Fitting a nanobody to the flavoprotein FprA

How does a protein grip greasy side chains that lie among charges? This site on the type A flavoprotein FprA posed that problem. Its helices mixed phenylalanine, isoleucine and leucine with glutamate and lysine, and a similarly mixed loop ran alongside. Every structure and outcome here was a computational prediction, and none came from an assay.

The target sequence was: MPKVVVVYLSTSGNTKAMADAIVDGANSRNADAKAVNFHEAKIEDIIAADAIAIGSSTFHYKMLPPMEKFIENLKKANVAGKVGAAFGSYGWSGEAPVMIAEKMRELGMNVIDPVLRIQYQPTEKDLDECKRLGKDIVSKVKKIAEKPTRAGSGSKLEDASVREVKMGEGGH

The starting nanobody was: EVQLVESGGGLVQAGGSLGLSCSASGLTQSSFFTGWYRQAPGKQREFVARISSKGSTDYADTVKGRFTISRDNAKNTVYLQMNSLKPEDTAVYYCSSFSLAYGEYWGQGTLVTVSS

In silico complex, binder last:
Amino acid sequence: MPKVVVVYLSTSGNTKAMADAIVDGANSRNADAKAVNFHEAKIEDIIAADAIAIGSSTFHYKMLPPMEKFIENLKKANVAGKVGAAFGSYGWSGEAPVMIAEKMRELGMNVIDPVLRIQYQPTEKDLDECKRLGKDIVSKVKKIAEKPTRAGSGSKLEDASVREVKMGEGGH
Amino acid sequence: EVQLVESGGGLVQAGGSLGLSCSASGLTQSSFFTGWYRQAPGKQREFVARISSKGSTDYADTVKGRFTISRDNAKNTVYLQMNSLKPEDTAVYYCSSFSLAYGEYWGQGTLVTVSS
């Protein structure tokens, strides 16, 4: 069962609505998907996930600084090879999801194209597109799982998340 | 403003016990990963114990069976119970917390002195 974590930073509730619809879409395909506010995201859940979707609102043509910090900290979670997706709502411009997708690719993730951007409050049609993205995430996870010919049983992520986190290396 | 404040340090006789606390303010610890580190004079800081946001624990070999880390999310506090203390446990003890949203934070430390 694919594990999908949908992380969101939502200033007006619009990006949260998108995240919930992505979760609904993924779960309709027998995934274990959940949405979490970025403040509450646990590194152990990210390490255990097969796919991570990250959504943020755009403000002043850029990614909000708290989301920038979150993505930099993802380096500690060894996300390379996981399925990635970026999404968000916007008012004037929608650069944040595009920037998020670029950074996820830099971390070695298999990012779904295109980035899902919705202007203002999502319509029902917009939420249907979010559900479709959730389904596409699960399909990509399953497709990647079918291809590893060298992985034996070794595609497992370690569950000892405490040992995977590099706490204190800057200070030690 | 995020702050970690250690407390509970002091002077204790060898074989004795001491409990340390790491209280956090400015954030909710439910998504945090917290650890204890120590630094004796003239030595490098070393890992002591850590607890994940889900409650999984890990210990340095030198303290296994003697030290216990725990967390009370309602009080936003992580504890280190230290039993069977030895003079070589004498150090400044630091707590450090990490989350994806906020990164890494360190307290100022609390001194533990174990006399023979």

Residues are numbered sequentially along each chain, without an antibody numbering scheme. Substitutions were always in the binder, and each design was compared with the best so far, the working design.

1. S99->R replaced a CDR3 serine that grazed target N73. The prediction was a loss in affinity, and we kept serine. No reliable pose emerged, perhaps because a long, charged side chain could not be accommodated there.

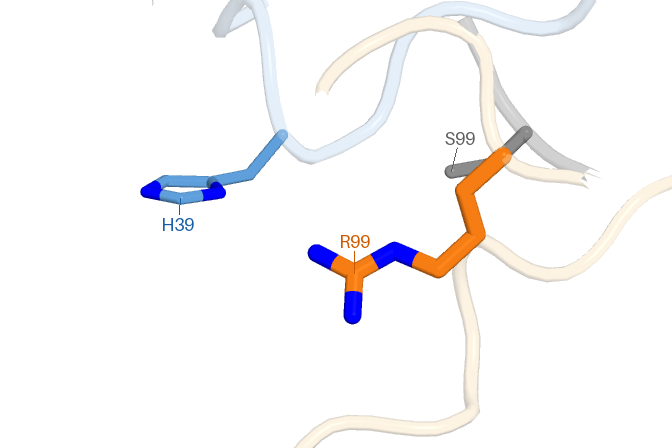
S99->R near target H39, with the old side chain gray, the new one orange and target residues blue, as in all the close-ups. These views use one predicted model apiece and draw its polar contacts as dashes; the description keeps to bonds found in a majority of the models.

2. F33->H changed a CDR1 ring that rested on target V162 and V165. The computed binding outlook was negative, and phenylalanine stayed. The complex could not be modelled with confidence; a polar ring probably made a poor partner for valines.

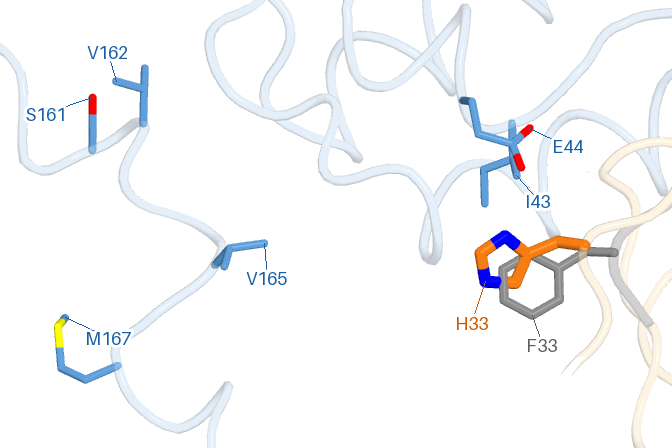
F33->H with target I43, E44, V162 and V165.

3. G103->T added a side chain to a CDR3 glycine that only brushed target N73. It was predicted to make a poorer binder and was dropped. The pose became uncertain, possibly because the loop needed glycine's small size or backbone freedom.

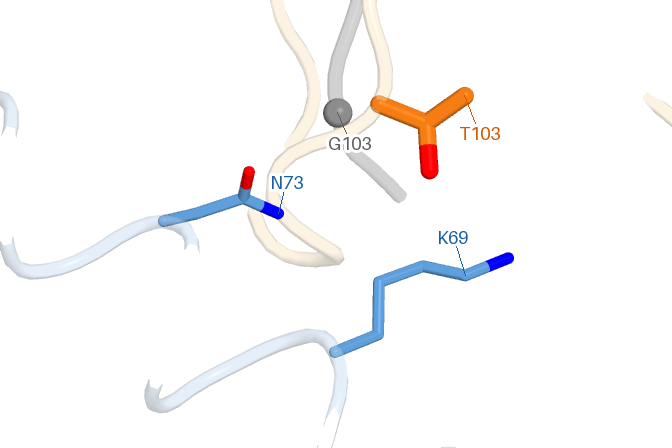
G103->T, overlaid on the earlier pose, with target K69 and N73.

4. F33->I returned to the ring lying on target V162 and V165. Our model estimated that it boosted binding, and this became the working design. Isoleucine packed against target I43 and E44 instead, although binder K54 lost its backbone hydrogen bond to E44. A compact, nonpolar side chain apparently fitted better than either ring.

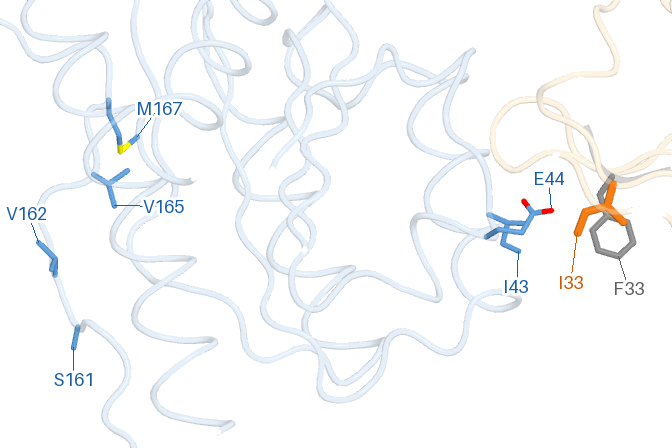
F33->I with target I43, E44, V162 and V165.

5. Y105->S replaced a CDR3 tyrosine that had no persistent contact with the target. A gain in affinity was predicted, and we carried it forward. Serine made no lasting contact either, so the contacts did not explain the gain.

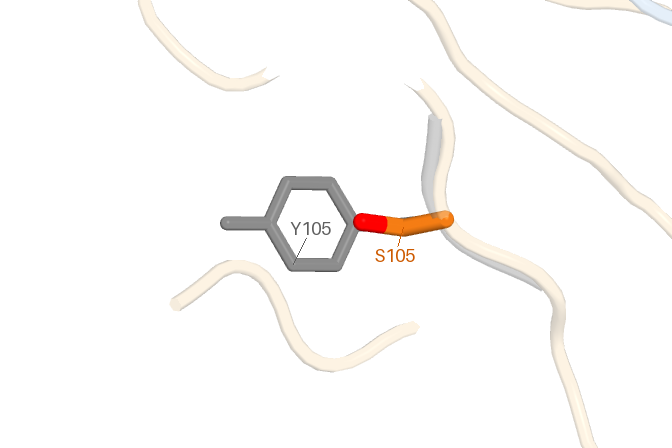
Y105->S, with the old binder overlaid on the new pose and no target residue close enough to draw.

6. S31->Q + R50->K + S53->G + E104->G spanned all three CDRs. Binder S31 and E104 had hydrogen-bonded to the target backbone at H39 and G168, R50 had leaned on target V162, and S53 had held target K42 and E44. The predicted outlook was negative, and none was kept. Three side-chain hydrogen bonds disappeared, and K50 found no steady partner. Those losses plausibly added up, but no single substitution could be blamed.

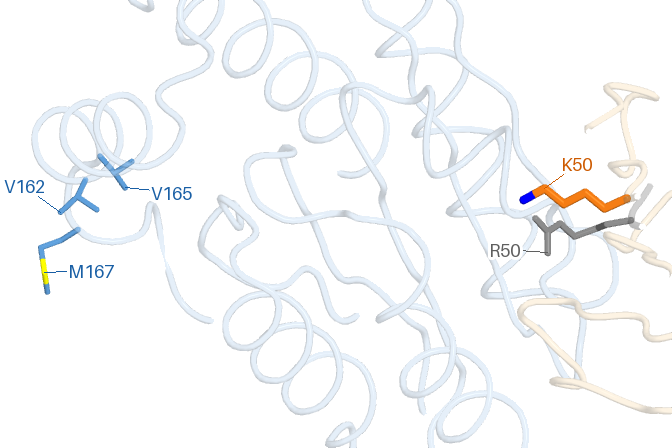
R50->K with target V162, V165 and M167.

7. Next came S30->R + S99->Y + L100->Y + A101->L. The serines had skimmed target K42 and N73, binder L100 had nestled among target I43, I46, F70, N73 and L74, and A101 had met target F38 and H39. The modelled result was a far poorer binder, which we discarded. No credible pose remained. Enlarging three consecutive CDR3 residues may have overfilled the site, though their effects could not be separated.

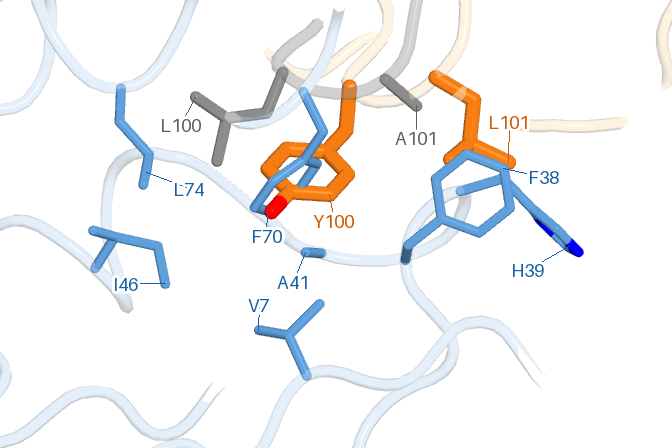
L100->Y + A101->L, overlaid on the earlier pose, with target F38, H39, I46, F70 and L74.

8. F98->P replaced a CDR3 ring that lay against target I43, N73 and K76. Our model estimated sharply diminished binding, so phenylalanine stayed. The binder could not be placed reliably. Proline removed a broad nonpolar surface and may also have distorted the loop.

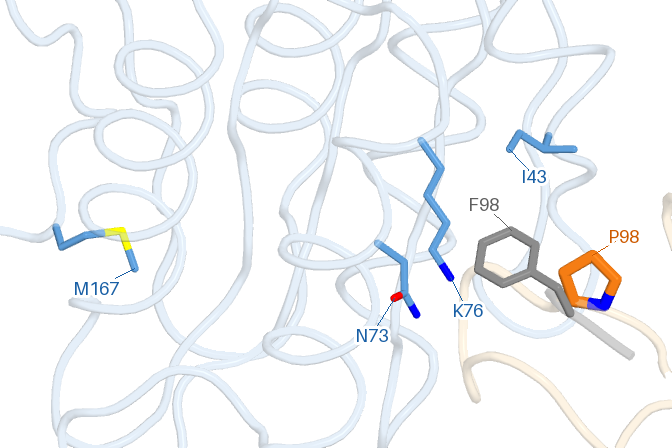
F98->P with target I43, N73, K76 and M167.

9. E104->Y changed the CDR3 glutamate that hydrogen-bonded to the backbone of target G168. Predicted affinity was essentially unchanged, and we retained glutamate. Tyrosine packed on target K76 and M167, while binder R50 reached target K166 and binder L100 left target I46. New packing seemed to offset the lost hydrogen bond.

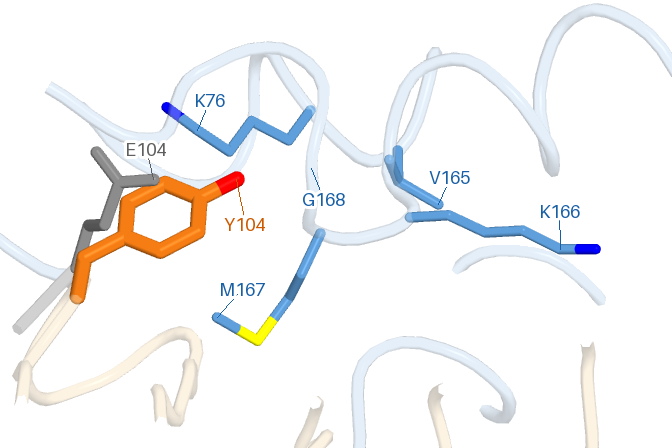
E104->Y with target K76, M167 and G168.

10. S31->D put a charge on the CDR1 serine that bonded to the backbone of target H39 and packed on target E40. The computed outlook was negative, and serine stayed. Aspartate only grazed target E40 and K42. It probably suffered both from losing the hydrogen bond and from placing one acid beside another.

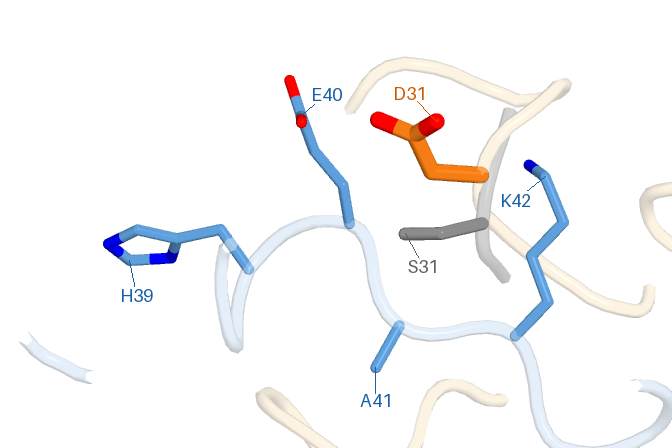
S31->D with target H39, E40 and K42.

11. S52->L replaced a CDR2 serine that hydrogen-bonded to target E44 and packed against it. This was predicted to give a better binder, and it became the working design. Leucine kept the packing, and binder K54 regained its backbone bond to E44, although binder I33 lost touch with that residue. The serine hydroxyl thus appeared dispensable.

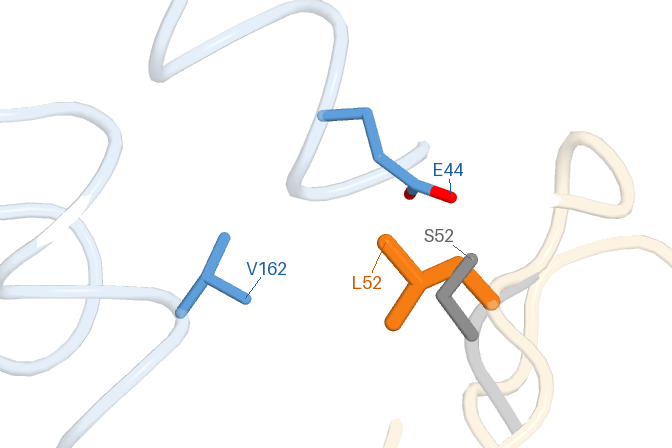
S52->L with target E44 and V162.

12. Then came L52->G + K54->R + D58->Y + S96->T. In CDR2, L52 and K54 had contacted target E44, K54 had formed a salt bridge with target D45, and D58 had brushed target K166; S96 in CDR3 had no steady partner. Our model estimated that the combination boosted binding, and all four entered the working design. Binder Y58 spread over target S161, V162 and R163. Binder R54 kept the salt bridge and traded E44 for packing on target K42, still near the like charge of target K34. Binder G52 and T96 made only glancing contacts. Wider coverage of the target's loop may have helped, but no substitution was tested alone.

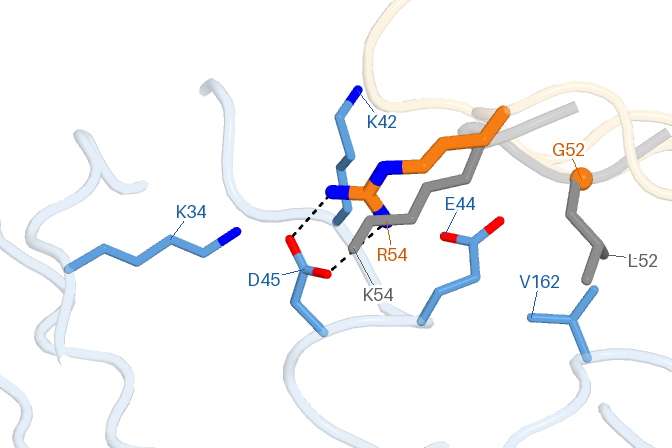
K54->R + L52->G with target K34, K42, E44, D45 and V162.

13. S97->D altered a CDR3 serine at the edge of target M167. We saw a predicted loss in affinity and kept serine. Aspartate stayed just as peripheral, but binder R50 lost its backbone bond to target R163 and its packing on target V165. The charge may have indirectly loosened the hold on that loop.

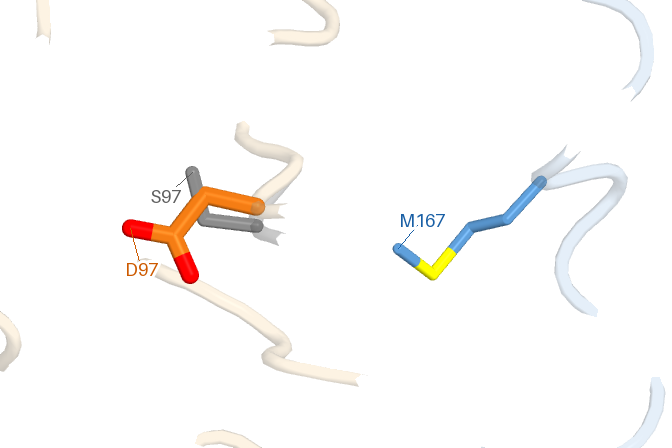
S97->D with target M167.

14. Next was S31->G + S53->G + L100->R + G103->D. The serines had hydrogen-bonded to target H39 and E44, binder L100 had filled the pocket around target I46, F70 and L74, and G103 had skimmed target K69 and N73. The computed outlook was strongly negative, and we rejected the set. No trustworthy pose was found. Arginine in a greasy pocket was a natural suspect, but the other substitutions could also have contributed.

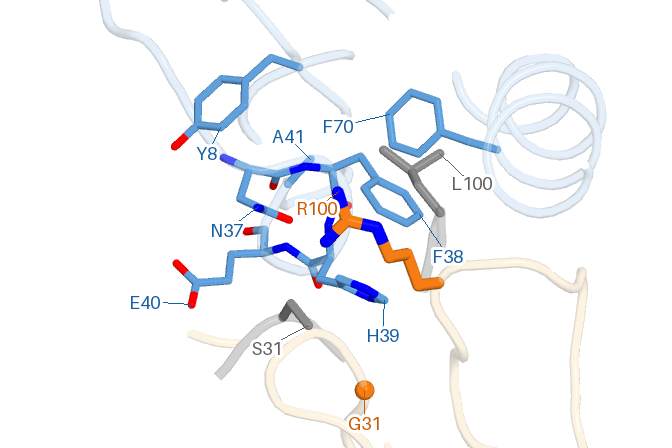
L100->R + S31->G, overlaid on the earlier pose, with target F38, H39, E40, A41 and F70.

15. F98->H changed the ring that by then touched target I43, N73, K76 and M167. It was predicted to leave a much poorer binder and was dropped. Histidine merely brushed target K76 and V165, suggesting that a smaller, polar ring could not supply the hydrophobic packing.

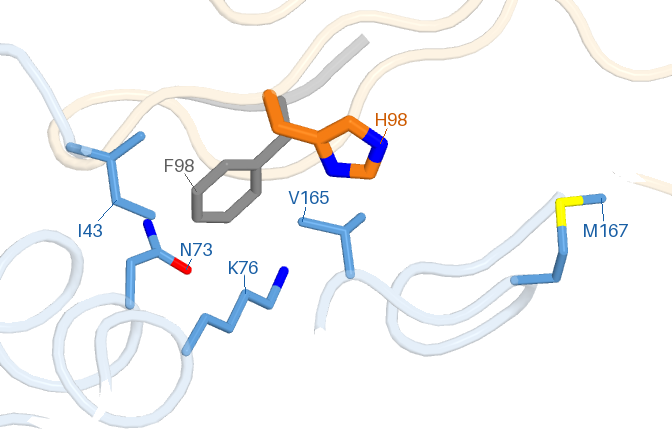
F98->H with target I43, N73, K76, V165 and M167.

16. E104->L replaced a glutamate that now formed a salt bridge with target K76 and packed on target M167, besides bonding to target G168. Our model estimated greatly diminished binding, so glutamate stayed. Leucine retained only M167. Unlike tyrosine earlier, it offered no packing on K76 to make up for the lost polar contacts, which may explain the difference.

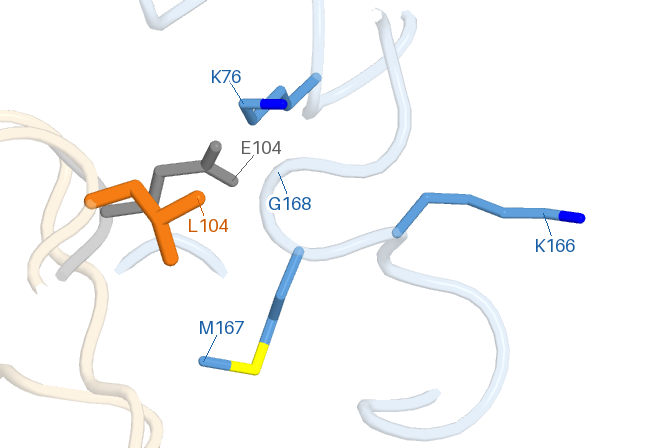
E104->L with target K76, M167 and G168.

17. F98->L put an aliphatic side chain in place of the ring against target I43, N73, K76 and M167. The prediction was a loss in affinity, and phenylalanine remained. Leucine kept all these partners except N73. The penalty was milder than with histidine, suggesting that hydrophobicity mattered and that the full ring added useful reach.

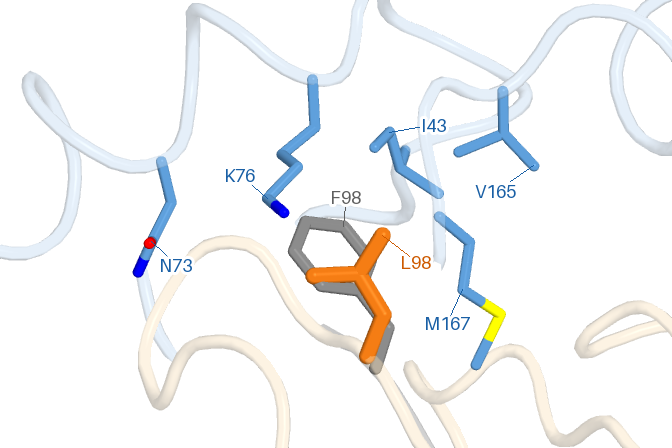
F98->L with target I43, N73, K76 and M167.

18. S53->I replaced the CDR2 serine that packed on target K42 and bonded to target E44 through both backbone and side chain. The modelled outlook was negative, and we kept serine. Isoleucine packed on both residues and preserved the backbone bond, while binder R54 gained a salt bridge to E44. Apparently these did not repay the loss of the hydroxyl.

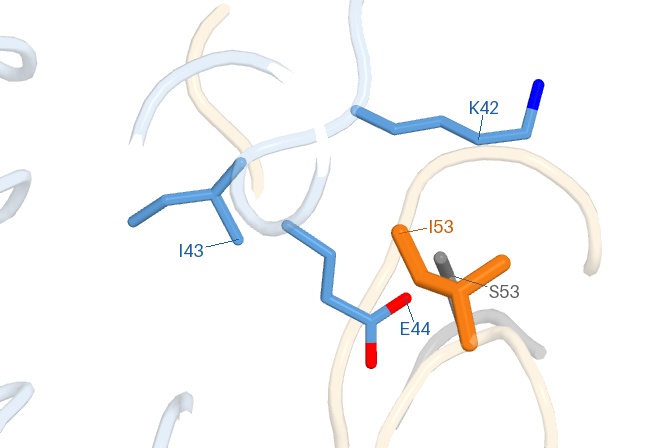
S53->I with target K42, I43 and E44.

The best overall was design 12. Relative to the start it carried F33->I + S52->G + K54->R + D58->Y + S96->T + Y105->S, and it was predicted to bind far better, with a confidently modelled interface.

Its sequence was: EVQLVESGGGLVQAGGSLGLSCSASGLTQSSFITGWYRQAPGKQREFVARIGSRGSTYYADTVKGRFTISRDNAKNTVYLQMNSLKPEDTAVYYCTSFSLAYGESWGQGTLVTVSS

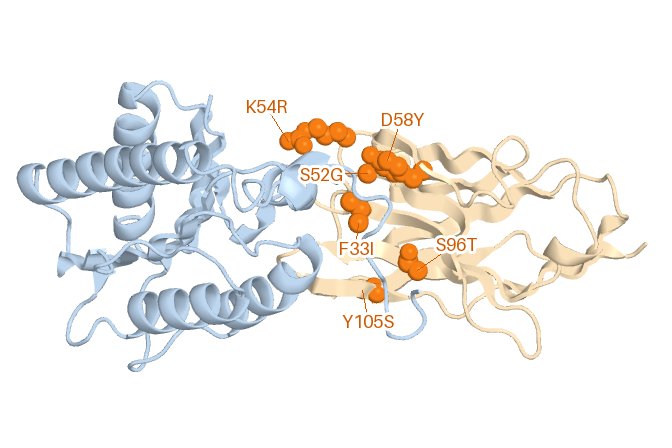
The final complex, with the target pale blue, the binder pale orange and side chains that differ from the start shown as orange spheres.

So what did this target want? The predictions favored a hydrophobic center, with binder F98 against target I43, N73, K76 and M167, and isoleucine at binder position 33, beside target I43, V162 and V165. Binder L100 filled the pocket lined by target F70 and L74, although it was never varied alone.

Around that center, the predictions favored well-placed polar groups: small hydroxyls at binder 31 and 53 for target H39 and E44, and glutamate at binder 104 for target K76 and G168, where tyrosine had been a neutral alternative in an earlier design. The best design also paired binder R54 with target D45 and held the target's loop with binder R50, Y58 and the framework residue Y37, though their individual contributions were not isolated.

The choices to avoid, by these predictions, were histidine at binder 33 or 98, proline or leucine at 98, acids at 31 or 97, isoleucine at 53, leucine at 104, and larger side chains at 99 and 103, where the binder seemed to need small residues despite scarcely touching the target.